Target, a Uma2 family endonuclease from Pseudonocardiales (possibly a single domain of it): MGAPLSTTSLRTAADLSYEPDDGLRRELHDGVVLVVPSPNDDHSWEVRTADRALSATAPDDVYLLQNVGVHVGLRRLYVPDLVVVYRDAAFHDNGYDPGGVLLVVEVVSPSSVTLDRITKPAVYAEQIIPFYWRIEAEPRLFCHRLDPATGTYALDLELAPGEKADLTEPWSLTVDMGELVMPHKR

Starting design, a 66-residue minibinder: SNMPDLVIAVLDEDGKILNFTFEEDEDGDLIFYDLDEDGEILDETEDEEIIDFLKKFVEKTFLPDR

This is the structural model for those sequences.
């Protein structure tokens, strides 16, 4: 019997309050801090446009928030690009409780492809978050819904570049993939 | 061709922030780099206990399908 040797101390979500105030987004996974690169213009446009599409018909009982923390387990705090929370969701120690989260939207960067395709959706599903959207390059949108029978996300809809669709979940809204491209790049 | 600027920040036992990044070579082996506080590469990470910790963390977090 013996404790493993470690030269590091594991962090908590509350510890993130003591990180440098340098404007960089920090996530926490299993006690390790990940410093996320600054978004480029396409990433920022995609987040802003997804926010507008969702906000246009959002019900009165939710907020759409960008770059706000969500507690996703012991020593785990993710900061999704966009999160939809109920008005009564609890916020503490740099993040919302996941029980108050309706939807998480992640815009994938090259450094986070496997994280956003595999690790994060598994973690969000463990936290019983009902909807998970992933926006990848070109852009392509993947809309997932938590299947309560399996405890995993089922892919409800994939939208290719230029496609337009009317959705009924997470509420009635229209997504126009052409709008996710900055106008001068169309 | 541009390497991502993702930084793994770990707090040592004395409360000092240690910054790392990594890359995967063409054989799939992970190479870790020590970074300064501005994110610039100082040197390849050589401390074996740190390498063992980072490898387990990266494999679990970024490469779970292996």

The site centred on an exposed strand of the target. In the starting design, binder V7 and A9 paired with it through backbone hydrogen bonds to target V35 and V33, and binder L11 lay against target R11. The binder's helix ran alongside, with F53, F57, T61 and F62 covering target H29, V32, L34 and L115, and K60 forming a salt bridge with target D30. At the tail, binder P64 and D65 rested on target I118.

All structures and binding effects described here were computed with a model, and none was measured. Each variant was made from the best design up to that point, called the template, and compared with it. Mutations always refer to the binder.

The first variant, L11F, left predicted affinity about where it was. Like the leucine, the new ring on the binder's first strand leaned against target R11. A backbone hydrogen bond to target S9 appeared and binder D12 met target A3, but these additions brought no clear benefit, and the starting design remained the template.

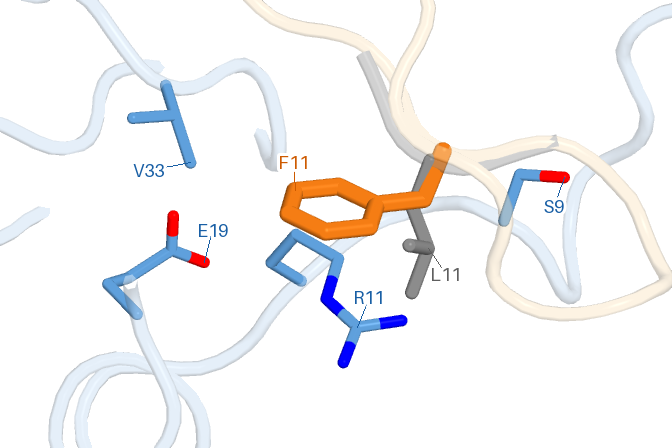
L11F beside target S9, R11, E19 and V33, with the old side chain in gray, the new one in orange and target residues in blue. Throughout, dashed lines are the polar contacts of just the one model drawn; the text follows the consensus of the predictions, so the two can differ.

With L63A, in the tail, the modelled interaction got weaker. The leucine had only grazed target T114, and the alanine made similarly faint contact with T114, I118 and T119. However, neighbouring binder P64 lost its hold on target I118, which suggests that L63 helped position the tail.

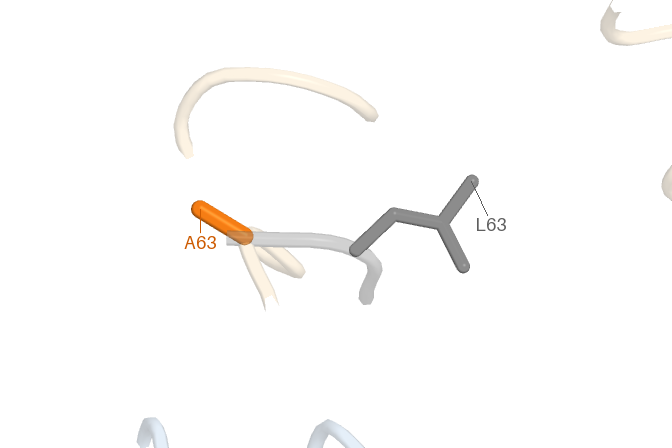
L63A, with no target residue near enough to be drawn.

D12H/F62I came out level in the prediction and was not kept. Histidine, like the aspartate before it, stayed at the fringe near target S9. In the helix, isoleucine only brushed target L34 and L115, which the phenylalanine had covered. Binder D65 gained contact with target T114 while the bridge from binder K60 to target D30 disappeared, so gains and losses may have cancelled.

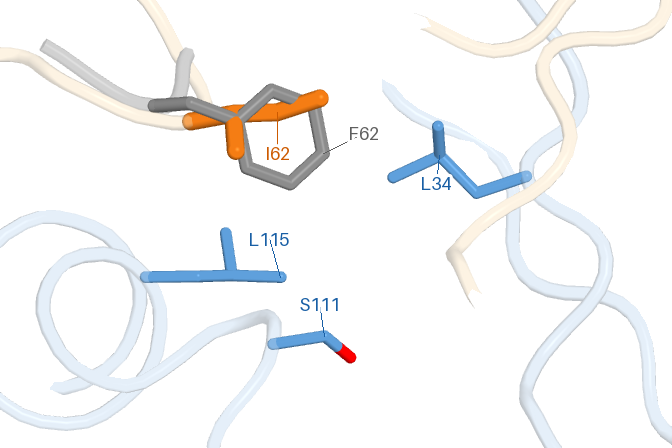
F62I with target L34, S111 and L115.

P4N/F57Q was predicted to bind far worse, and the model could not place it on the target with confidence. Binder P4, in a loop, had made no consistent contact, whereas F57 had reached from the helix to target H29, V32 and L34. A polar amide is a poor substitute for a ring on that largely hydrophobic patch, making F57Q the likelier cause, although removing the proline could also have mattered.

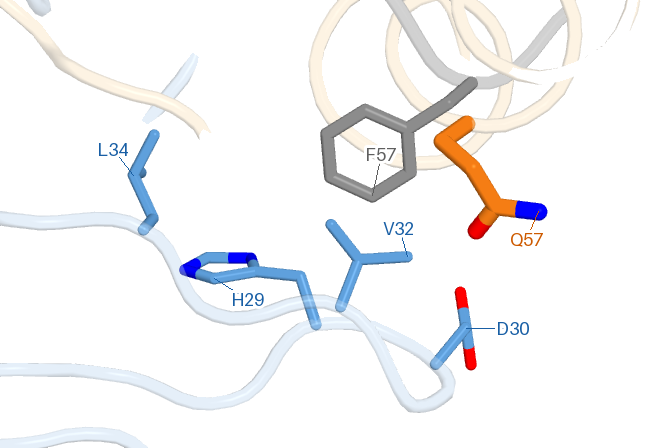
F57Q with target H29, D30, V32 and L34.

E49R made little difference to the prediction. The glutamate, in the binder's helix, had no lasting contact, and the arginine reached target P4. The reversed charge found no salt-bridge partner there, and the template stayed the same.

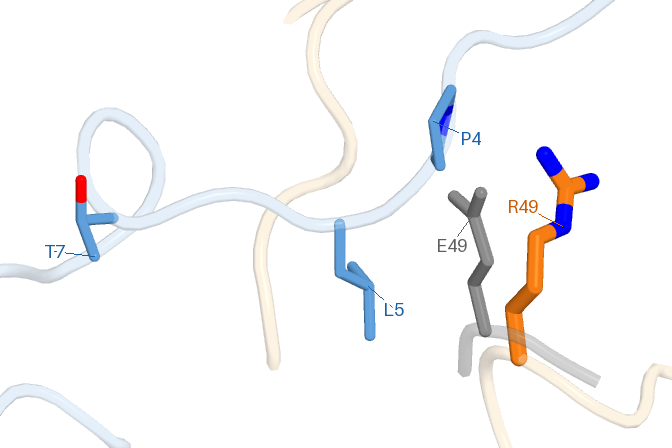
E49R with target P4, L5 and T7.

For T61I/F62L, predicted affinity rose, and this variant became the template. Isoleucine preserved the threonine's contact with target H29 and its backbone hydrogen bond to target T119, while also nestling against T119. Leucine at 62 stayed on target L115, with less consistent contact to L34. A larger, nonpolar branched side chain at 61 plausibly filled the space at the helix end better, but the two mutations were not tested separately.

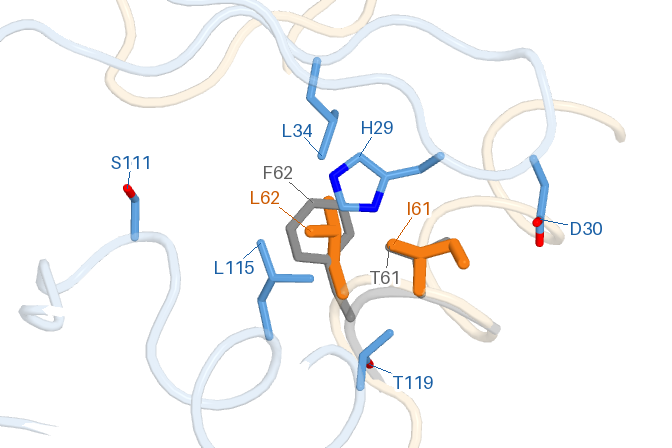
T61I/F62L with target H29, D30, L34, S111, L115 and T119.

M3Q/D65E came out behind in the prediction. Near the binder's N-terminus, glutamine found target P110 where methionine had had no regular partner, and in the tail glutamate rested on target I118 as aspartate had. Binder I61, however, no longer nestled against target T119. That loss may account for the decline, though it cannot be traced to either mutation.

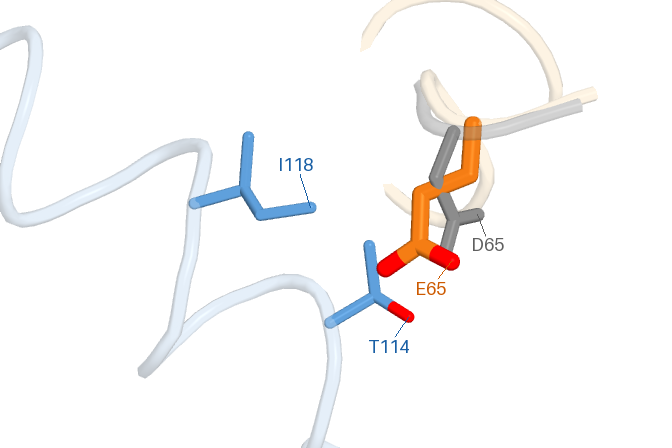
D65E with target T114 and I118.

The modelled interaction got stronger with A9E/K16E, and both mutations were carried forward. Glutamate at 9 retained the alanine's backbone pairing with target V33, extended along V35 and formed salt bridges with target R11 and R26. The two arginines apparently outweighed the like charge of nearby target E19. Position 16, on the binder's second strand, made no steady contact as either residue, so A9E is the more direct explanation, although K16E also made the binder more negative overall.

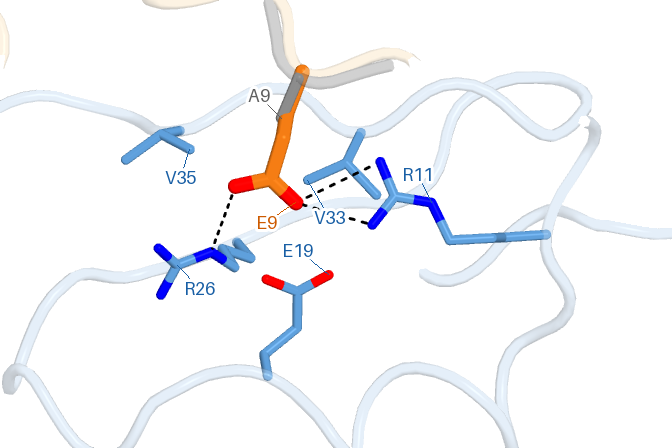
A9E with target R11, E19, R26, V33 and V35.

L6G lowered predicted affinity. In the loop leading into the first strand, the leucine had sat against target V36 and S111, whereas glycine merely skimmed L34, V35 and P37. Removing the side chain probably cost hydrophobic contact and may have loosened the backbone just before the paired strand.

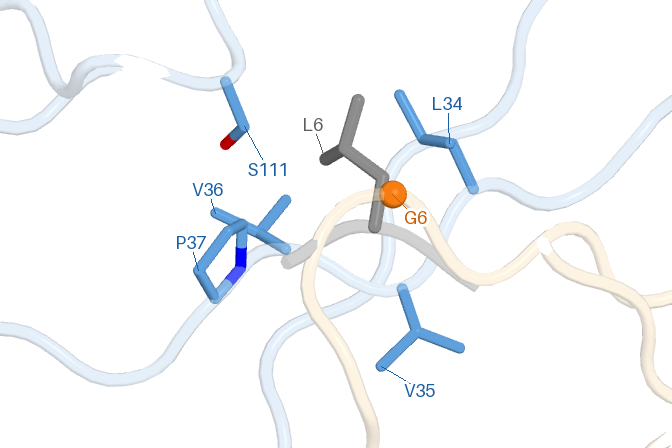
L6G with target L34, V35, V36, P37 and S111.

I61L/L62Y was predicted to bind worse than the template. Leucine at 61 kept target H29 and the backbone bond to T119, but its side chain lay against L34 and L115 instead of T119. Tyrosine at 62 contacted target T114 and L115. Elsewhere, binder D5 and L6 lost target S111, and binder K60 lost its bridge to target D30, suggesting that the reshaped helix end altered how the whole binder sat.

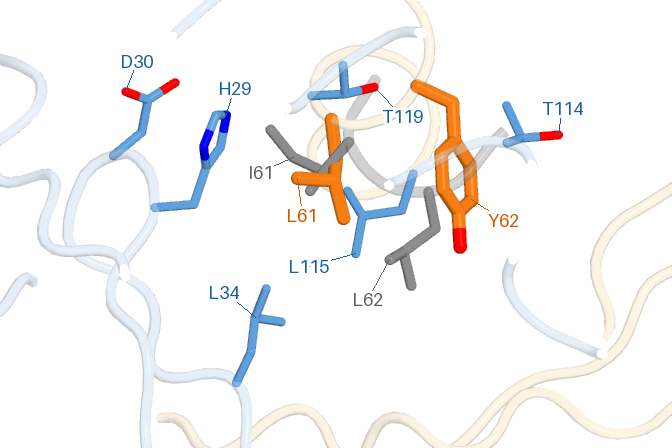
I61L/L62Y with target H29, D30, L34, T114, L115 and T119.

E13W also fell behind in the prediction. The glutamate, in the loop after the first strand, had touched target A3, and the tryptophan moved to target P4. The large ring may have fitted poorly beside the target's N-terminus, but this small shift in contacts does not establish why.

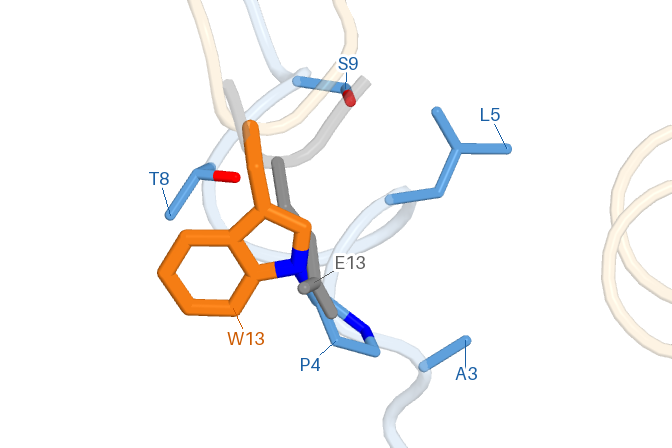
E13W with target A3, P4, L5, T8 and S9.

With E9Y/E13L, predicted affinity fell steeply and no reliable binding arrangement emerged. Tyrosine could not replace the charge pairing of binder E9 with target R11 and R26, and leucine displaced the glutamate that had met target A3. Since uncharged alanine had been tolerated at 9, lost charge alone seems insufficient. The ring's bulk or the change at 13 probably contributed.

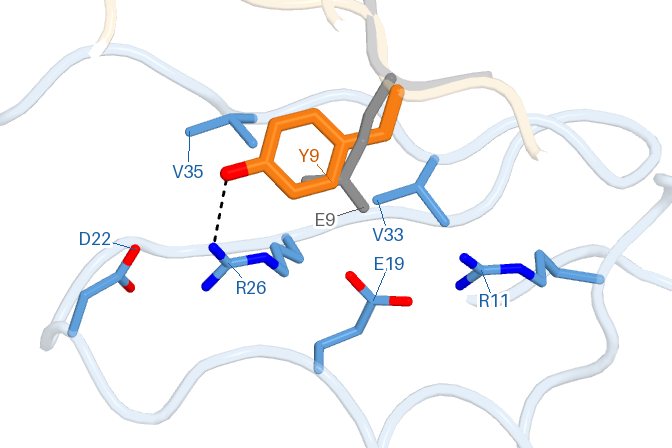
E9Y with target R11, E19, D22, R26, V33 and V35.

L6I/F57L weakened the modelled interaction. Isoleucine at 6 kept target S111 and exchanged V36 for L34, which binder I8 now also contacted. Leucine at 57 held target V32 but no longer reached H29. Although not isolated, that loss fits the idea that the helix needed a broad ring here.

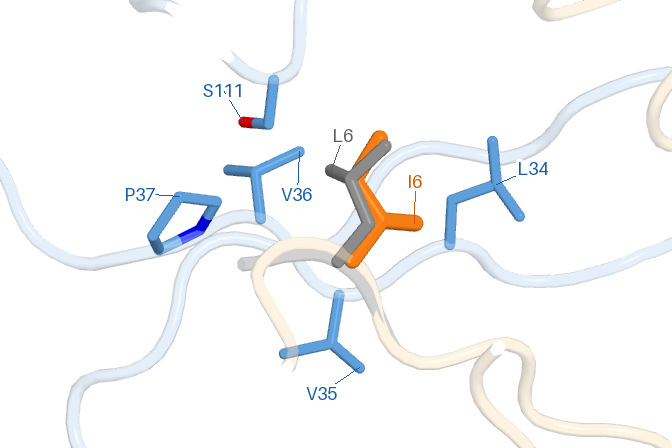
L6I with target L34, V35, V36, P37 and S111.

G39F came out ahead in the prediction and became the template. This loop glycine had made no steady contact, but the phenylalanine settled onto target L24 and V35. Binder M3 joined it, contacting target L24, V35 and P37. The gain belongs to this single mutation, and probably arose from a new hydrophobic cluster beside the paired strands.

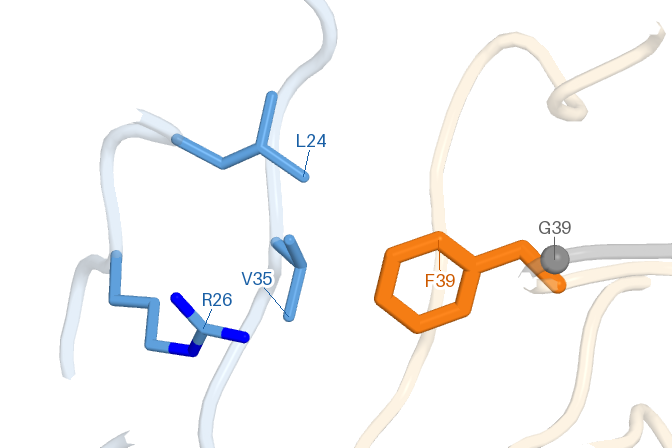
G39F with target L24, R26 and V35.

I8T/E13S was predicted to bind much worse. At 8, on the first strand, both side chains only grazed target V32, V33 and L34. Serine at 13 touched target G2 and hydrogen-bonded to the backbone of A3, while binder L11 lost its backbone bond to target S9. These changes hardly explain so large a drop. A polar threonine may have disturbed the binder's own core, but replacing E13 remains a possible cause.

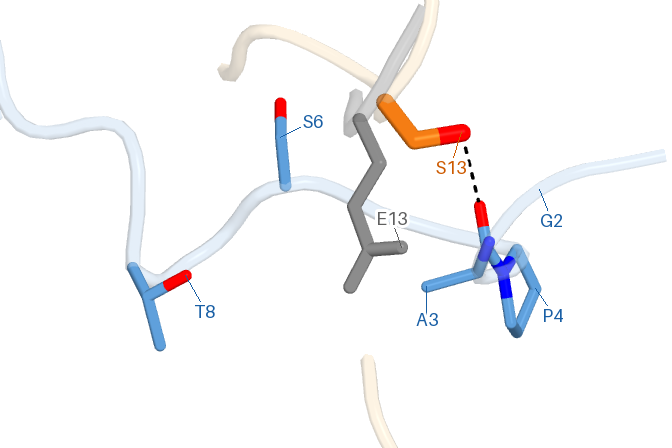
E13S with target G2, A3, P4, S6 and T8.

L6M/E9D was roughly even with the template in the prediction and was not adopted. Methionine lay against target L34, where the leucine had by then been only lightly touching V35, V36 and S111. The shorter aspartate kept the backbone bonds and the salt bridge to target R11, but no longer reached R26 or V35. Either that extra reach was dispensable or the methionine made up for it.

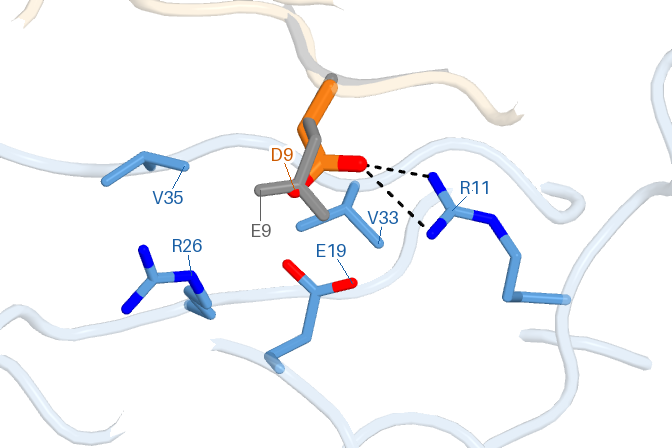
E9D with target R11, E19, R26, V33 and V35.

The best design overall carried A9E/K16E/G39F/T61I/F62L. It was predicted to bind far better than the starting design, and its interface was modelled with confidence.

Final design: SNMPDLVIEVLDEDGEILNFTFEEDEDGDLIFYDLDEDFEILDETEDEEIIDFLKKFVEKILLPDR

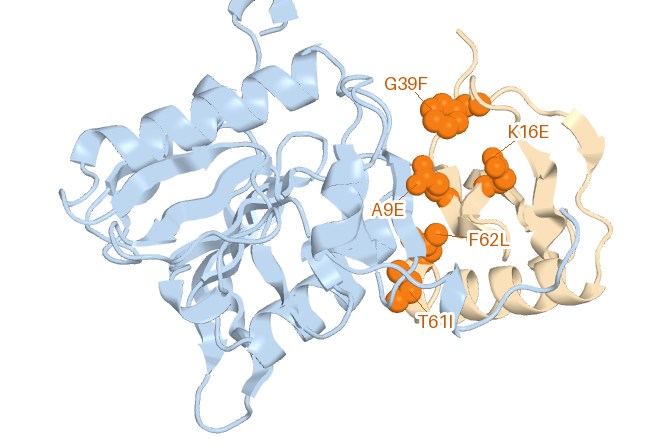
The final complex, with the target in pale blue, the binder in pale orange and the side chains that differ from the start as orange spheres.

For this target, the predictions favored a binder strand paired through positions 7 and 9 with target V35 and V33, with hydrophobic side chains on either flank. On one side, phenylalanine at 39, joined by M3, covered target L24 and V35, the only gain tied to a single mutation. On the other, binder F53 and F57 covered target V32, with F57 extending to H29 and L34, while I61 and L62 sat against target T119 and L115. Position 9 suited an acidic side chain facing target R11, with glutamate also reaching R26.

The predictions argued against glycine at 6, tryptophan at 13 and alanine at 63, so even residues with little direct contact deserve care. On the less certain evidence of paired mutations, they also disfavored a smaller or polar residue at 57, tyrosine at 9, threonine at 8, other replacements of E13, and leucine with tyrosine at 61 and 62. Extra contacts from binder positions 11 and 49 to the target's N-terminal stretch brought no clear predicted gain.